# Side-chain substitutions in a nanobody against tRNA-splicing endonuclease

The target was tRNA-splicing endonuclease from Methanobacteriales, or possibly one domain of it: MDGQFAGDTVTVQADNMALRLNQKSYYGNLEGDQLKLSLVEAAYLQWKGKLSIWDGKKRISFNELLSILDRRGLYQKFIVYRDLRERGYIVKTGFKYGSEFRVYERGKTPTKDHSSYLVRVLHEGTKLKILDFSSYVRVAHGVRKKLILAVVDDEEDITYYMVEWIRP

The starting binder was this nanobody, numbered sequentially along its chain: QVQLAESGGGLVQPGGSLRLSCSASGGFFIFTTMGWYRQAPGKQRELVASITGRRSGKTNYADSVKGRFTISRDNVEKRVYLEMNNLKPEDTAVYYCNAKFLNVNYWGQGTQVTVSS

Co-folded model of the target and the binder:
Amino acid sequence: MDGQFAGDTVTVQADNMALRLNQKSYYGNLEGDQLKLSLVEAAYLQWKGKLSIWDGKKRISFNELLSILDRRGLYQKFIVYRDLRERGYIVKTGFKYGSEFRVYERGKTPTKDHSSYLVRVLHEGTKLKILDFSSYVRVAHGVRKKLILAVVDDEEDITYYMVEWIRP
Amino acid sequence: QVQLAESGGGLVQPGGSLRLSCSASGGFFIFTTMGWYRQAPGKQRELVASITGRRSGKTNYADSVKGRFTISRDNVEKRVYLEMNNLKPEDTAVYYCNAKFLNVNYWGQGTQVTVSS
Repeated sequence: MDGQFAGDTVTVQADNMALRLNQKSYYGNLEGDQLKLSLVEAAYLQWKGKLSIWDGKKRISFNELLSILDRRGLYQKFIVYRDLRERGYIVKTGFKYGSEFRVYERGKTPTKDHSSYLVRVLHEGTKLKILDFSSYVRVAHGVRKKLILAVVDDEEDITYYMVEWIRP
Repeated sequence: QVQLAESGGGLVQPGGSLRLSCSASGGFFIFTTMGWYRQAPGKQRELVASITGRRSGKTNYADSVKGRFTISRDNVEKRVYLEMNNLKPEDTAVYYCNAKFLNVNYWGQGTQVTVSS
């Protein structure tokens, strides 16, 4: 299917393929007769060979799209997004909770379940203030979700840390 | 999708130098971690050196080659290099160019390096 680059999103006509991606696999948001994809979602679908992305009449290659993601600070989010999707998780925006993603357990869906995880994406070289760390944990606890820190190294390997506060 | 071609191998005396080159064809070179691996007869393939892509260009070396070997990359020409100095007989192996992207590894055919009197 073909999508049009729209700055912060990629828009696709809501044909049968687009409807299946949204309704069966929970990609993007349906807005009228269009499916609106985040750049990270669009990059993943193009990587899978399900989407071709256009800027007007010019096709955006995957390399060009990766460069756009990198310039916008979205490259590490894409690395984590792809890894979680390839592992069978449904991944939605966590913006409402101040996180990159909210994630469902494998086999769970937004129509039947609540998301179980908030995922924050960090580079391995990030210096993390304890106040920020505590805030991440407090937000996740307040909405009854588990916090995952997805740490991306310079070789783009990801280490996932489940973070819970405990009462010893 | 990515094709790698090594060159620069050969026969050299102990203490000598060689420069290996690897050309990459295909997309996304600037986002790949490039590396050199080597395999001596009867041994497992081992990492020699790697260099990350994007802006960082961070290098990693096997302990056995630190201070003697230098990896570098040219993102314009889509090449990775291995400068090998003070070569020893134990450096004798087939050297393979490697590209890693999104947990997929791509390999060249290898080039023979022989260090012998």

All structures and outcomes here were computed rather than measured, and real binding may differ.

## 1. F31L and R55K

With F31L and R55K, predicted binding dropped. In the starting binder, Phe31 in the CDR1 loop rested against target Leu66 and Tyr75, while Arg55 in CDR2 formed a salt bridge with target Asp70. The variant could not be placed confidently on the target, leaving no new contacts to inspect. Both substitutions were conservative, one staying hydrophobic and the other positive, and neither could be blamed alone. The starting design remained the baseline.

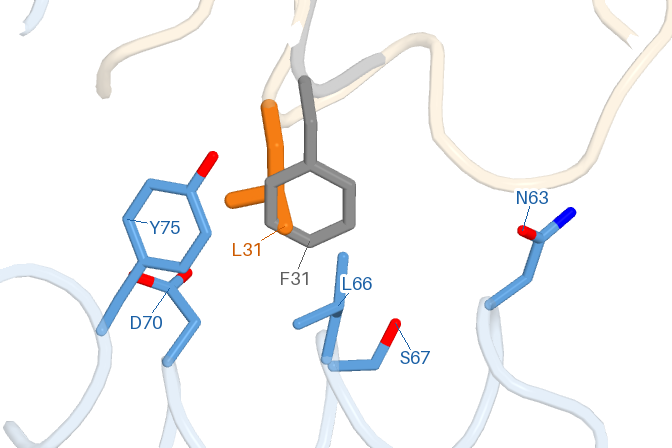
F31L near target Leu66, Asp70 and Tyr75, with the old side chain in gray, the new one in orange and target residues in blue. In every panel, a dashed line is a polar contact in that particular model; the description keeps to bonds found in a majority of the models.

## 2. F28H

The F28H variant was predicted to outperform the baseline. In CDR1, Phe28 had only grazed target Asn63, whereas His28 lay against target Phe62 and Asn63 and hydrogen-bonded to the latter. Histidine keeps a flat ring but adds polar nitrogens, which probably suited this partly polar stretch of helix. Binder Leu102 lost contact with target Phe78, evidently a tolerable cost. F28H was carried forward.

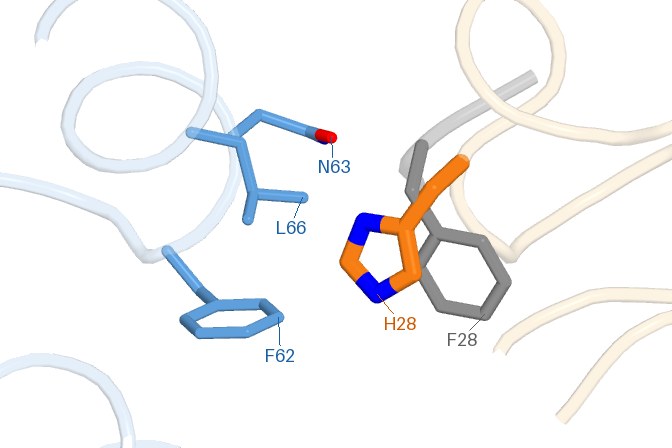
F28H beside target Phe62, Asn63 and Leu66.

## 3. F101Y and L102F

For F101Y with L102F, the prediction was weaker binding. In the baseline's CDR3, Phe101 touched target Phe62 and Leu66. Binder Leu102 met target Trp47 and Arg82, with a backbone hydrogen bond to the arginine. The variant had no reliable placement. An added hydroxyl or a bulkier ring may have fitted this largely hydrophobic patch poorly, and neither substitution was kept.

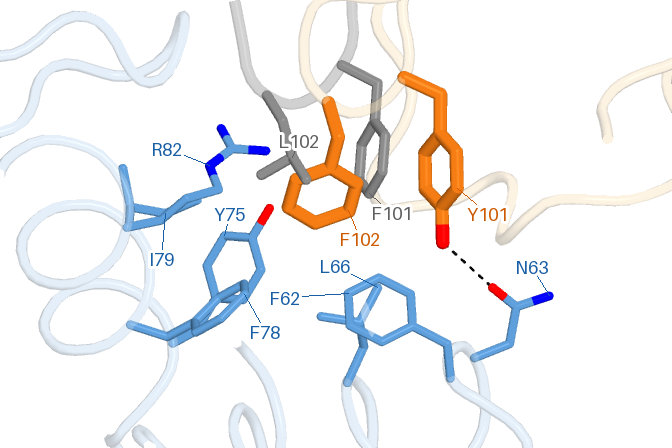
F101Y and L102F with target Phe62, Leu66, Phe78 and Arg82.

## 4. F31L and S50K

Given F31L and S50K, modelled binding rose. Binder Leu31 covered the same target residues as Phe31 had: Leu66, Asp70 and Tyr75. In CDR2, Ser50's hydrogen bond to target Glu155 gave way to packing and a salt bridge from Lys50. Binder His28 also moved its hydrogen bond from target Asn63 to Ser67, and target Phe62 now met binder Leu102 instead of His28 and Phe101.

A positive charge facing the target's acidic loop was a plausible source of the gain, although it was not tested alone. Both substitutions entered the baseline.

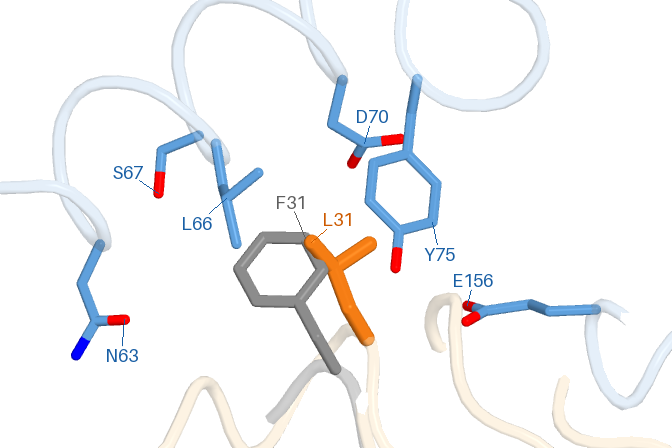
F31L among target Leu66, Asp70 and Tyr75.

## 5. H28I, L31F and F101L

Against H28I, L31F and F101L together, the baseline was predicted to be much the better binder. Binder Ile28 still touched target Asn63 and Leu66 but could not make histidine's hydrogen bond to target Ser67. Binder Leu101 lacked the contact that Phe101 had made with target Leu66, and binder Gly27 lost its backbone hydrogen bond to target Asn63.

Binder Phe31 kept leucine's partners and added target Ser67, so the visible losses lay elsewhere. All three substitutions were discarded.

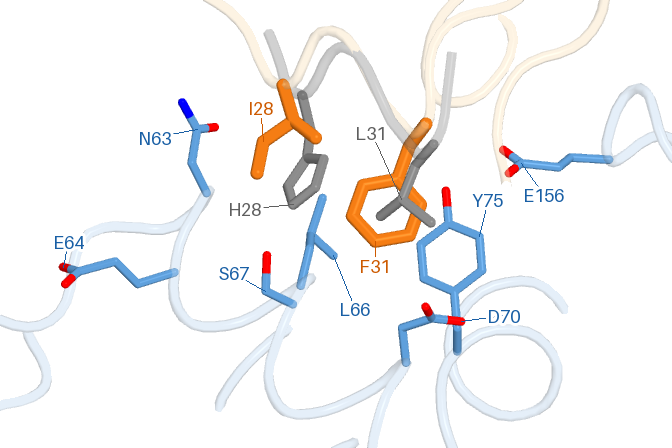
H28I and L31F with target Asn63, Leu66, Ser67, Asp70 and Tyr75.

## 6. L31N and T33Y

The forecast for L31N with T33Y was a steep fall in binding. Binder Asn31 hydrogen-bonded to target Asp70 and stayed against Tyr75, but gave up leucine's contact with target Leu66. Binder Tyr33 leaned on target Glu155 and hydrogen-bonded to it, where Thr33 had only brushed the loop. Packing was also lost between binder His28 and target Asn63, and between binder Lys50 and target Glu155.

Polar groups must shed water to pair up, so the new hydrogen bonds may not have repaid the lost packing. The baseline stood.

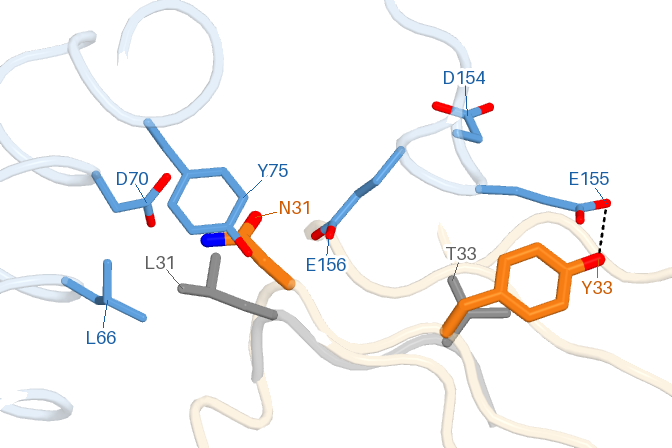
L31N and T33Y near target Leu66, Asp70, Tyr75 and Glu155.

## 7. L31F, T33S and R54G

With L31F, T33S and R54G, expected binding dropped sharply, and no dependable complex emerged. In the baseline, binder Leu31 sat against the target's helices, Thr33 scarcely reached the target, and Arg54 in CDR2 formed a salt bridge with target Asp70. Glycine cannot supply that bridge and makes a loop more flexible, so R54G was a reasonable but unproven suspect. Nothing was carried forward.

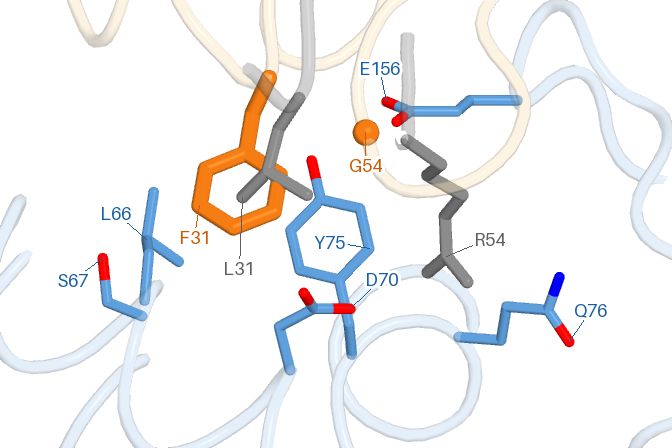
L31F and R54G beside target Leu66, Asp70 and Tyr75.

## 8. R54K, F101L and L102Y

The variant with R54K, F101L and L102Y was predicted to trail the baseline by a wide margin. It altered the binder's salt-bridge partner for target Asp70 along with the CDR3 side chains resting on target Leu66 and Phe62. Lysine preserved the charge, though not arginine's reach or shape. With the variant's position uncertain, the loss could not be traced to any one site, and the baseline was retained.

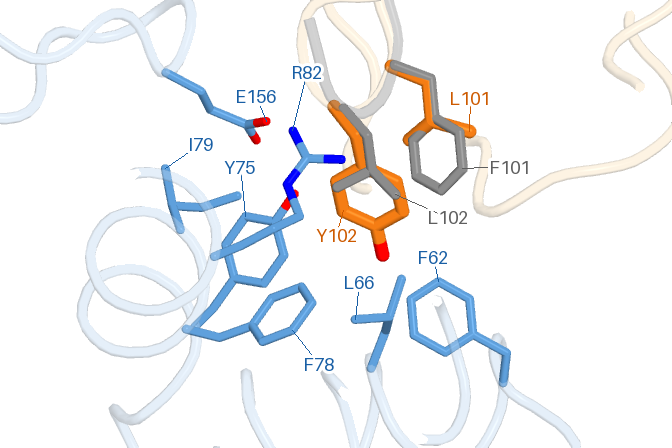
F101L and L102Y, overlaid on the earlier design's pose, near target Phe62, Leu66 and Arg82.

## 9. L31Y

For L31Y, the computed verdict was weaker binding. Binder Tyr31 touched target Leu66, Asp70 and Tyr75, just as Leu31 had. Elsewhere, binder His28 traded its hydrogen bond to target Ser67 for one to Asn63 and regained target Phe62, while binder Leu102 regained target Trp47.

These contacts did not clearly explain the decline. The single substitution did show that the prediction preferred leucine to tyrosine here, so Leu31 stayed.

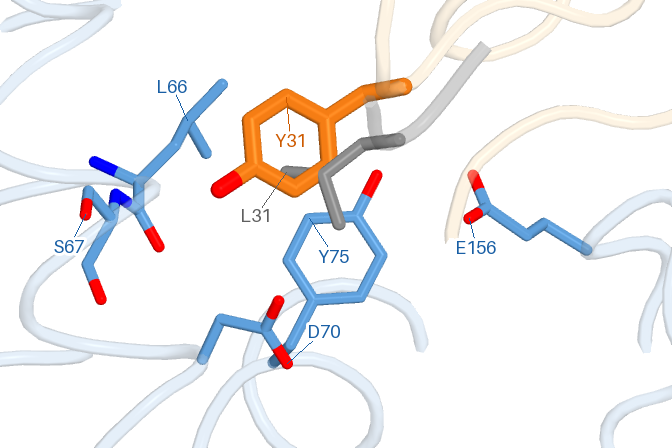
L31Y with target Leu66, Ser67, Asp70 and Tyr75.

## 10. L31A and L102A

Given L31A and L102A, predicted binding fell steeply. Binder Leu31 had covered target Leu66, Asp70 and Tyr75, and binder Leu102 had reached target Phe62. Trimming both to methyl groups probably removed too much hydrophobic surface, although there was no trustworthy bound structure to confirm it. Both leucines were kept.

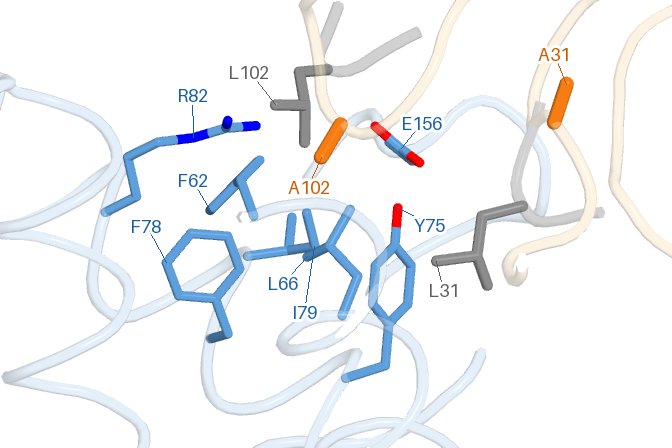
L31A and L102A near target Phe62, Leu66, Tyr75 and Arg82.

## 11. R54Y and L102F

Compared with the R54Y and L102F variant, the baseline was expected to bind far better. Tyrosine removed the binder charge that had paired with target Asp70, while phenylalanine put a rigid ring where binder Leu102 had met target Phe62. Either could have hurt, but the variant's placement was too uncertain to tell. The baseline did not change.

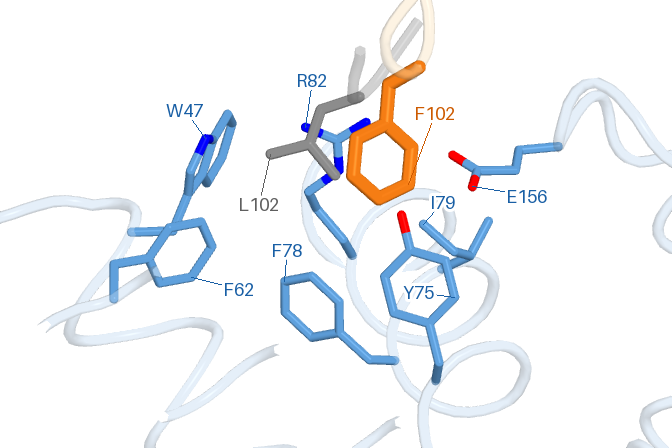
L102F, superimposed on the earlier design's pose, with target Trp47, Phe62, Phe78 and Arg82.

## 12. R54K and L102K

The prediction for R54K with L102K was much weaker binding, again without a reliable complex. Binder Lys102 would have brought a charge to leucine's place beside target Phe62 and the positive Arg82, probably an unfavorable setting. Binder Lys54 might also have paired less well than arginine with target Asp70. Neither was adopted.

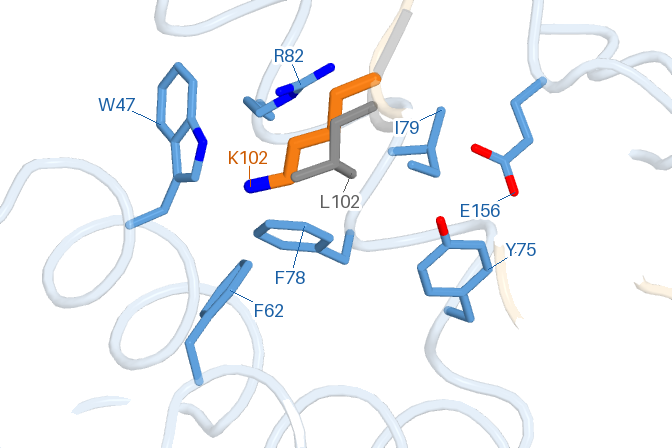
L102K, laid onto the earlier design's pose, among target Trp47, Phe62, Ile79 and Arg82.

## 13. I30R and T33N

With I30R and T33N, computed binding rose. Binder Thr33 had only skimmed target Asp154 and Glu155, whereas Asn33 hydrogen-bonded to the backbone of Asp154. Its short amide side chain seemed well suited to reaching that loop.

Binder position 30 made no lasting contact as either isoleucine or arginine, though extra positive charge might have helped at a distance from the acidic surface. The credit could not be divided, and both substitutions joined the baseline.

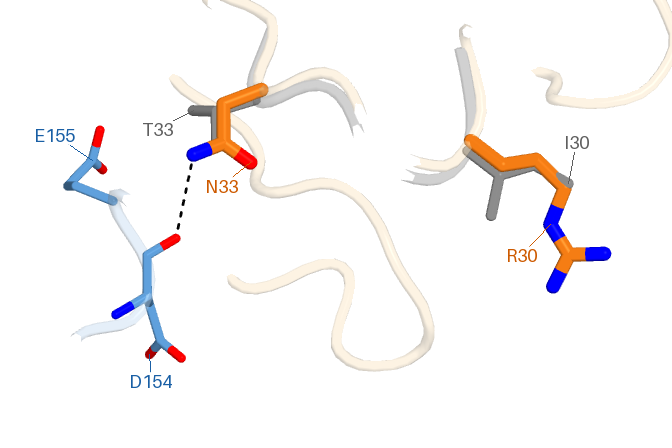
I30R and T33N with target Asp154 and Glu155.

## 14. N33L and T52I

The variant with N33L and T52I was predicted to roughly match the baseline. Binder Leu33 exchanged asparagine's hydrogen bond for packing against target Glu155 and Glu156. In CDR2, Ile52 rested on target Asp154 as Thr52 had, and binder Arg54 gained a salt bridge to target Glu156. Gains and losses apparently cancelled, so the baseline kept Asn33 and Thr52.

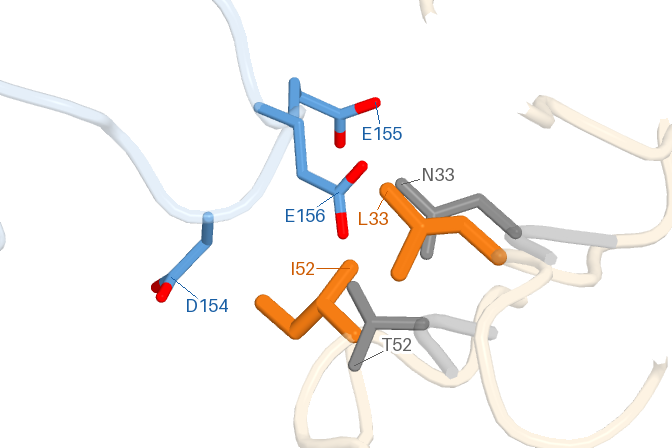
N33L and T52I beside target Asp154, Glu155 and Glu156.

## 15. N105H

For N105H, the forecast was essentially unchanged binding. Neither asparagine nor histidine at this CDR3 position made a consistent contact with the target, which probably explained the flat result. The baseline stayed as it was.

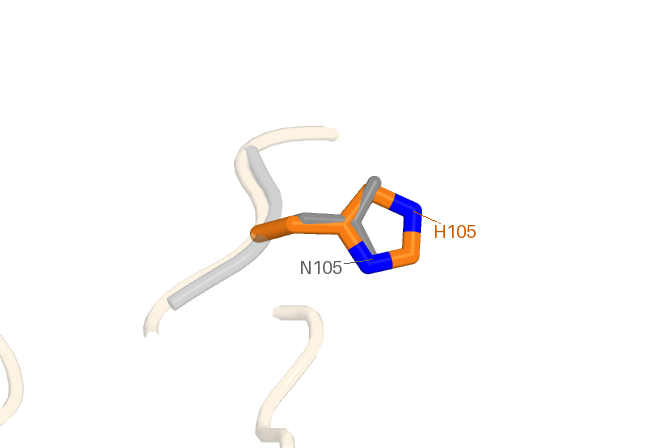
N105H, with no target residue close enough to be drawn.

## 16. L102Y

Given L102Y alone, modelled binding dropped sharply. Binder Leu102 had nestled against target Phe62 and Arg82, with a backbone hydrogen bond to Arg82, but the variant could not be positioned with confidence.

Here the loss belonged to one substitution. Together with the earlier variants carrying phenylalanine, alanine or lysine at this position, it suggested a site suited to a medium-sized aliphatic side chain. Leu102 remained.

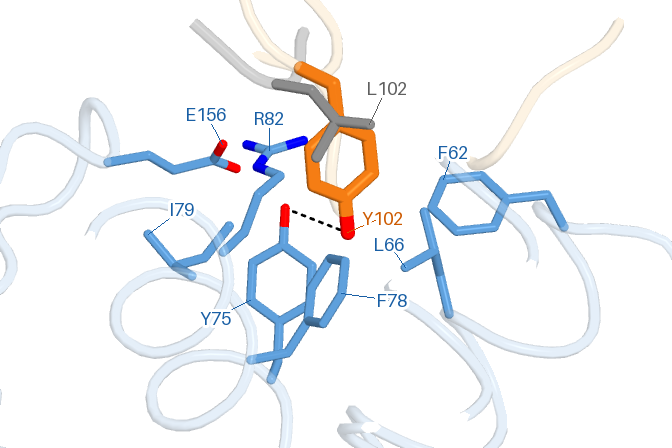
L102Y among target Phe62, Phe78, Ile79 and Arg82.

## 17. R55N, N103G and N105H

With R55N, N103G and N105H, the variant was expected to outperform the baseline. Binder Arg55 by now only grazed target Asp70, and Asn55 instead lightly touched target His123 and Asp154. In CDR3, Asn103 had brushed target Arg82 and Asp157, while Gly103 brushed only Arg82. Binder position 105 still had no stable contact, but His28 gained a hydrogen bond to the backbone of target Asn63.

These small changes did not fully explain the gain. Since N105H alone had been neutral, R55N, N103G or the combination probably mattered, perhaps by letting the loops settle differently. All three were carried forward.

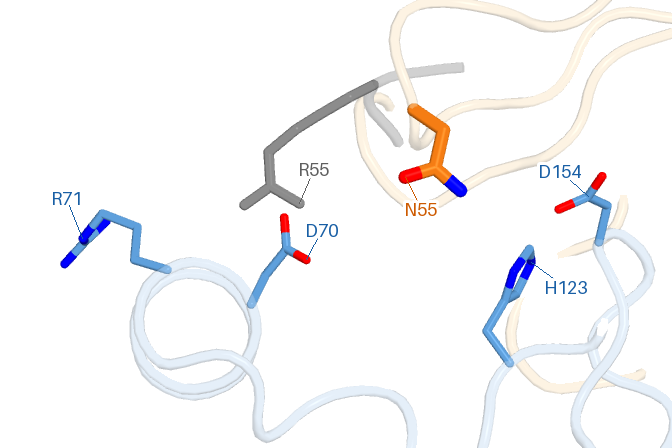
R55N near target Asp70, Arg71, His123 and Asp154.

## 18. L31I and G103R

For L31I with G103R, the prediction was a large loss of binding. Binder Ile31 held none of leucine's contacts with target Leu66, Asp70 and Tyr75. Binder Arg103, replacing a glycine that scarcely met the target, formed salt bridges with target Asp83 and Asp157 but approached the like-charged target Arg87.

The binder also shifted. Its Phe29 now met target Ser67 and Asp70, and its Arg54 left target Tyr75. Its His28 exchanged hydrogen bonds to target Ser67 and the Asn63 backbone for one to the Asn63 side chain. Isoleucine's branching near the backbone, the pull of the new charge, or both may have disturbed the fit. Neither substitution was kept.

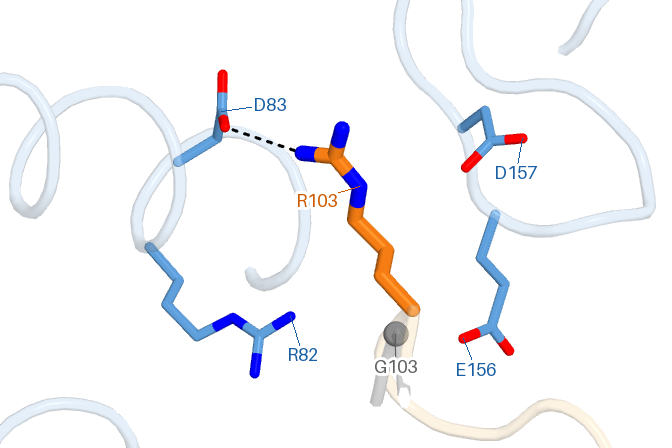
G103R with target Arg82, Asp83, Glu156 and Asp157.

## The resulting design and the target's preferences

The best design carried F28H, I30R, F31L, T33N, S50K, R55N, N103G and N105H. It was predicted to bind far better than the starting nanobody, with a confidently modelled interface.

Its sequence was: QVQLAESGGGLVQPGGSLRLSCSASGGHFRLTNMGWYRQAPGKQRELVAKITGRNSGKTNYADSVKGRFTISRDNVEKRVYLEMNNLKPEDTAVYYCNAKFLGVHYWGQGTQVTVSS

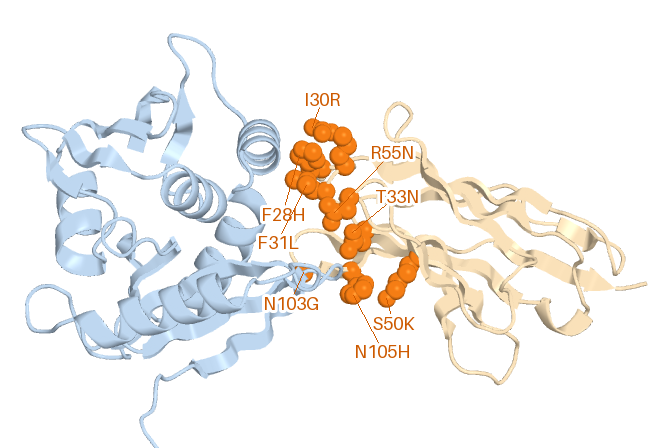
The whole final complex, with the target in pale blue, the binder in pale orange and side chains that differ from the start as orange spheres.

On the target's helices, the predictions favored closely fitting hydrophobic side chains. Binder Leu31 lay against target Leu66, Asp70 and Tyr75, binder Phe101 against target Leu66, and binder Leu102 against target Phe62 and Arg82. Binder position 28 did best as histidine, a ring able to hydrogen-bond to target Asn63 and Ser67. The binder's Gly27 backbone also held target Asn63, and its Arg54 paired with target Asp70.

Along the target's acidic stretch, the predictions favored positive charges and hydrogen-bond donors. Binder Lys50, Lys58 and Lys100 paired with target Glu155, Asp154 and Asp157 respectively, although the last two lysines were never varied. Binder Asn33 reached the backbone of target Asp154, but leucine did about as well there alongside T52I.

The clearest thing to avoid was tyrosine in place of binder Leu102 or, less severely, Leu31. Variants that replaced binder Arg54 or Phe101, or put other residues at position 102, also fared worse, though always with accompanying substitutions. Finally, the predictions disfavored variants that gained hydrogen bonds or salt bridges while losing the packing between binder position 31 and target Leu66.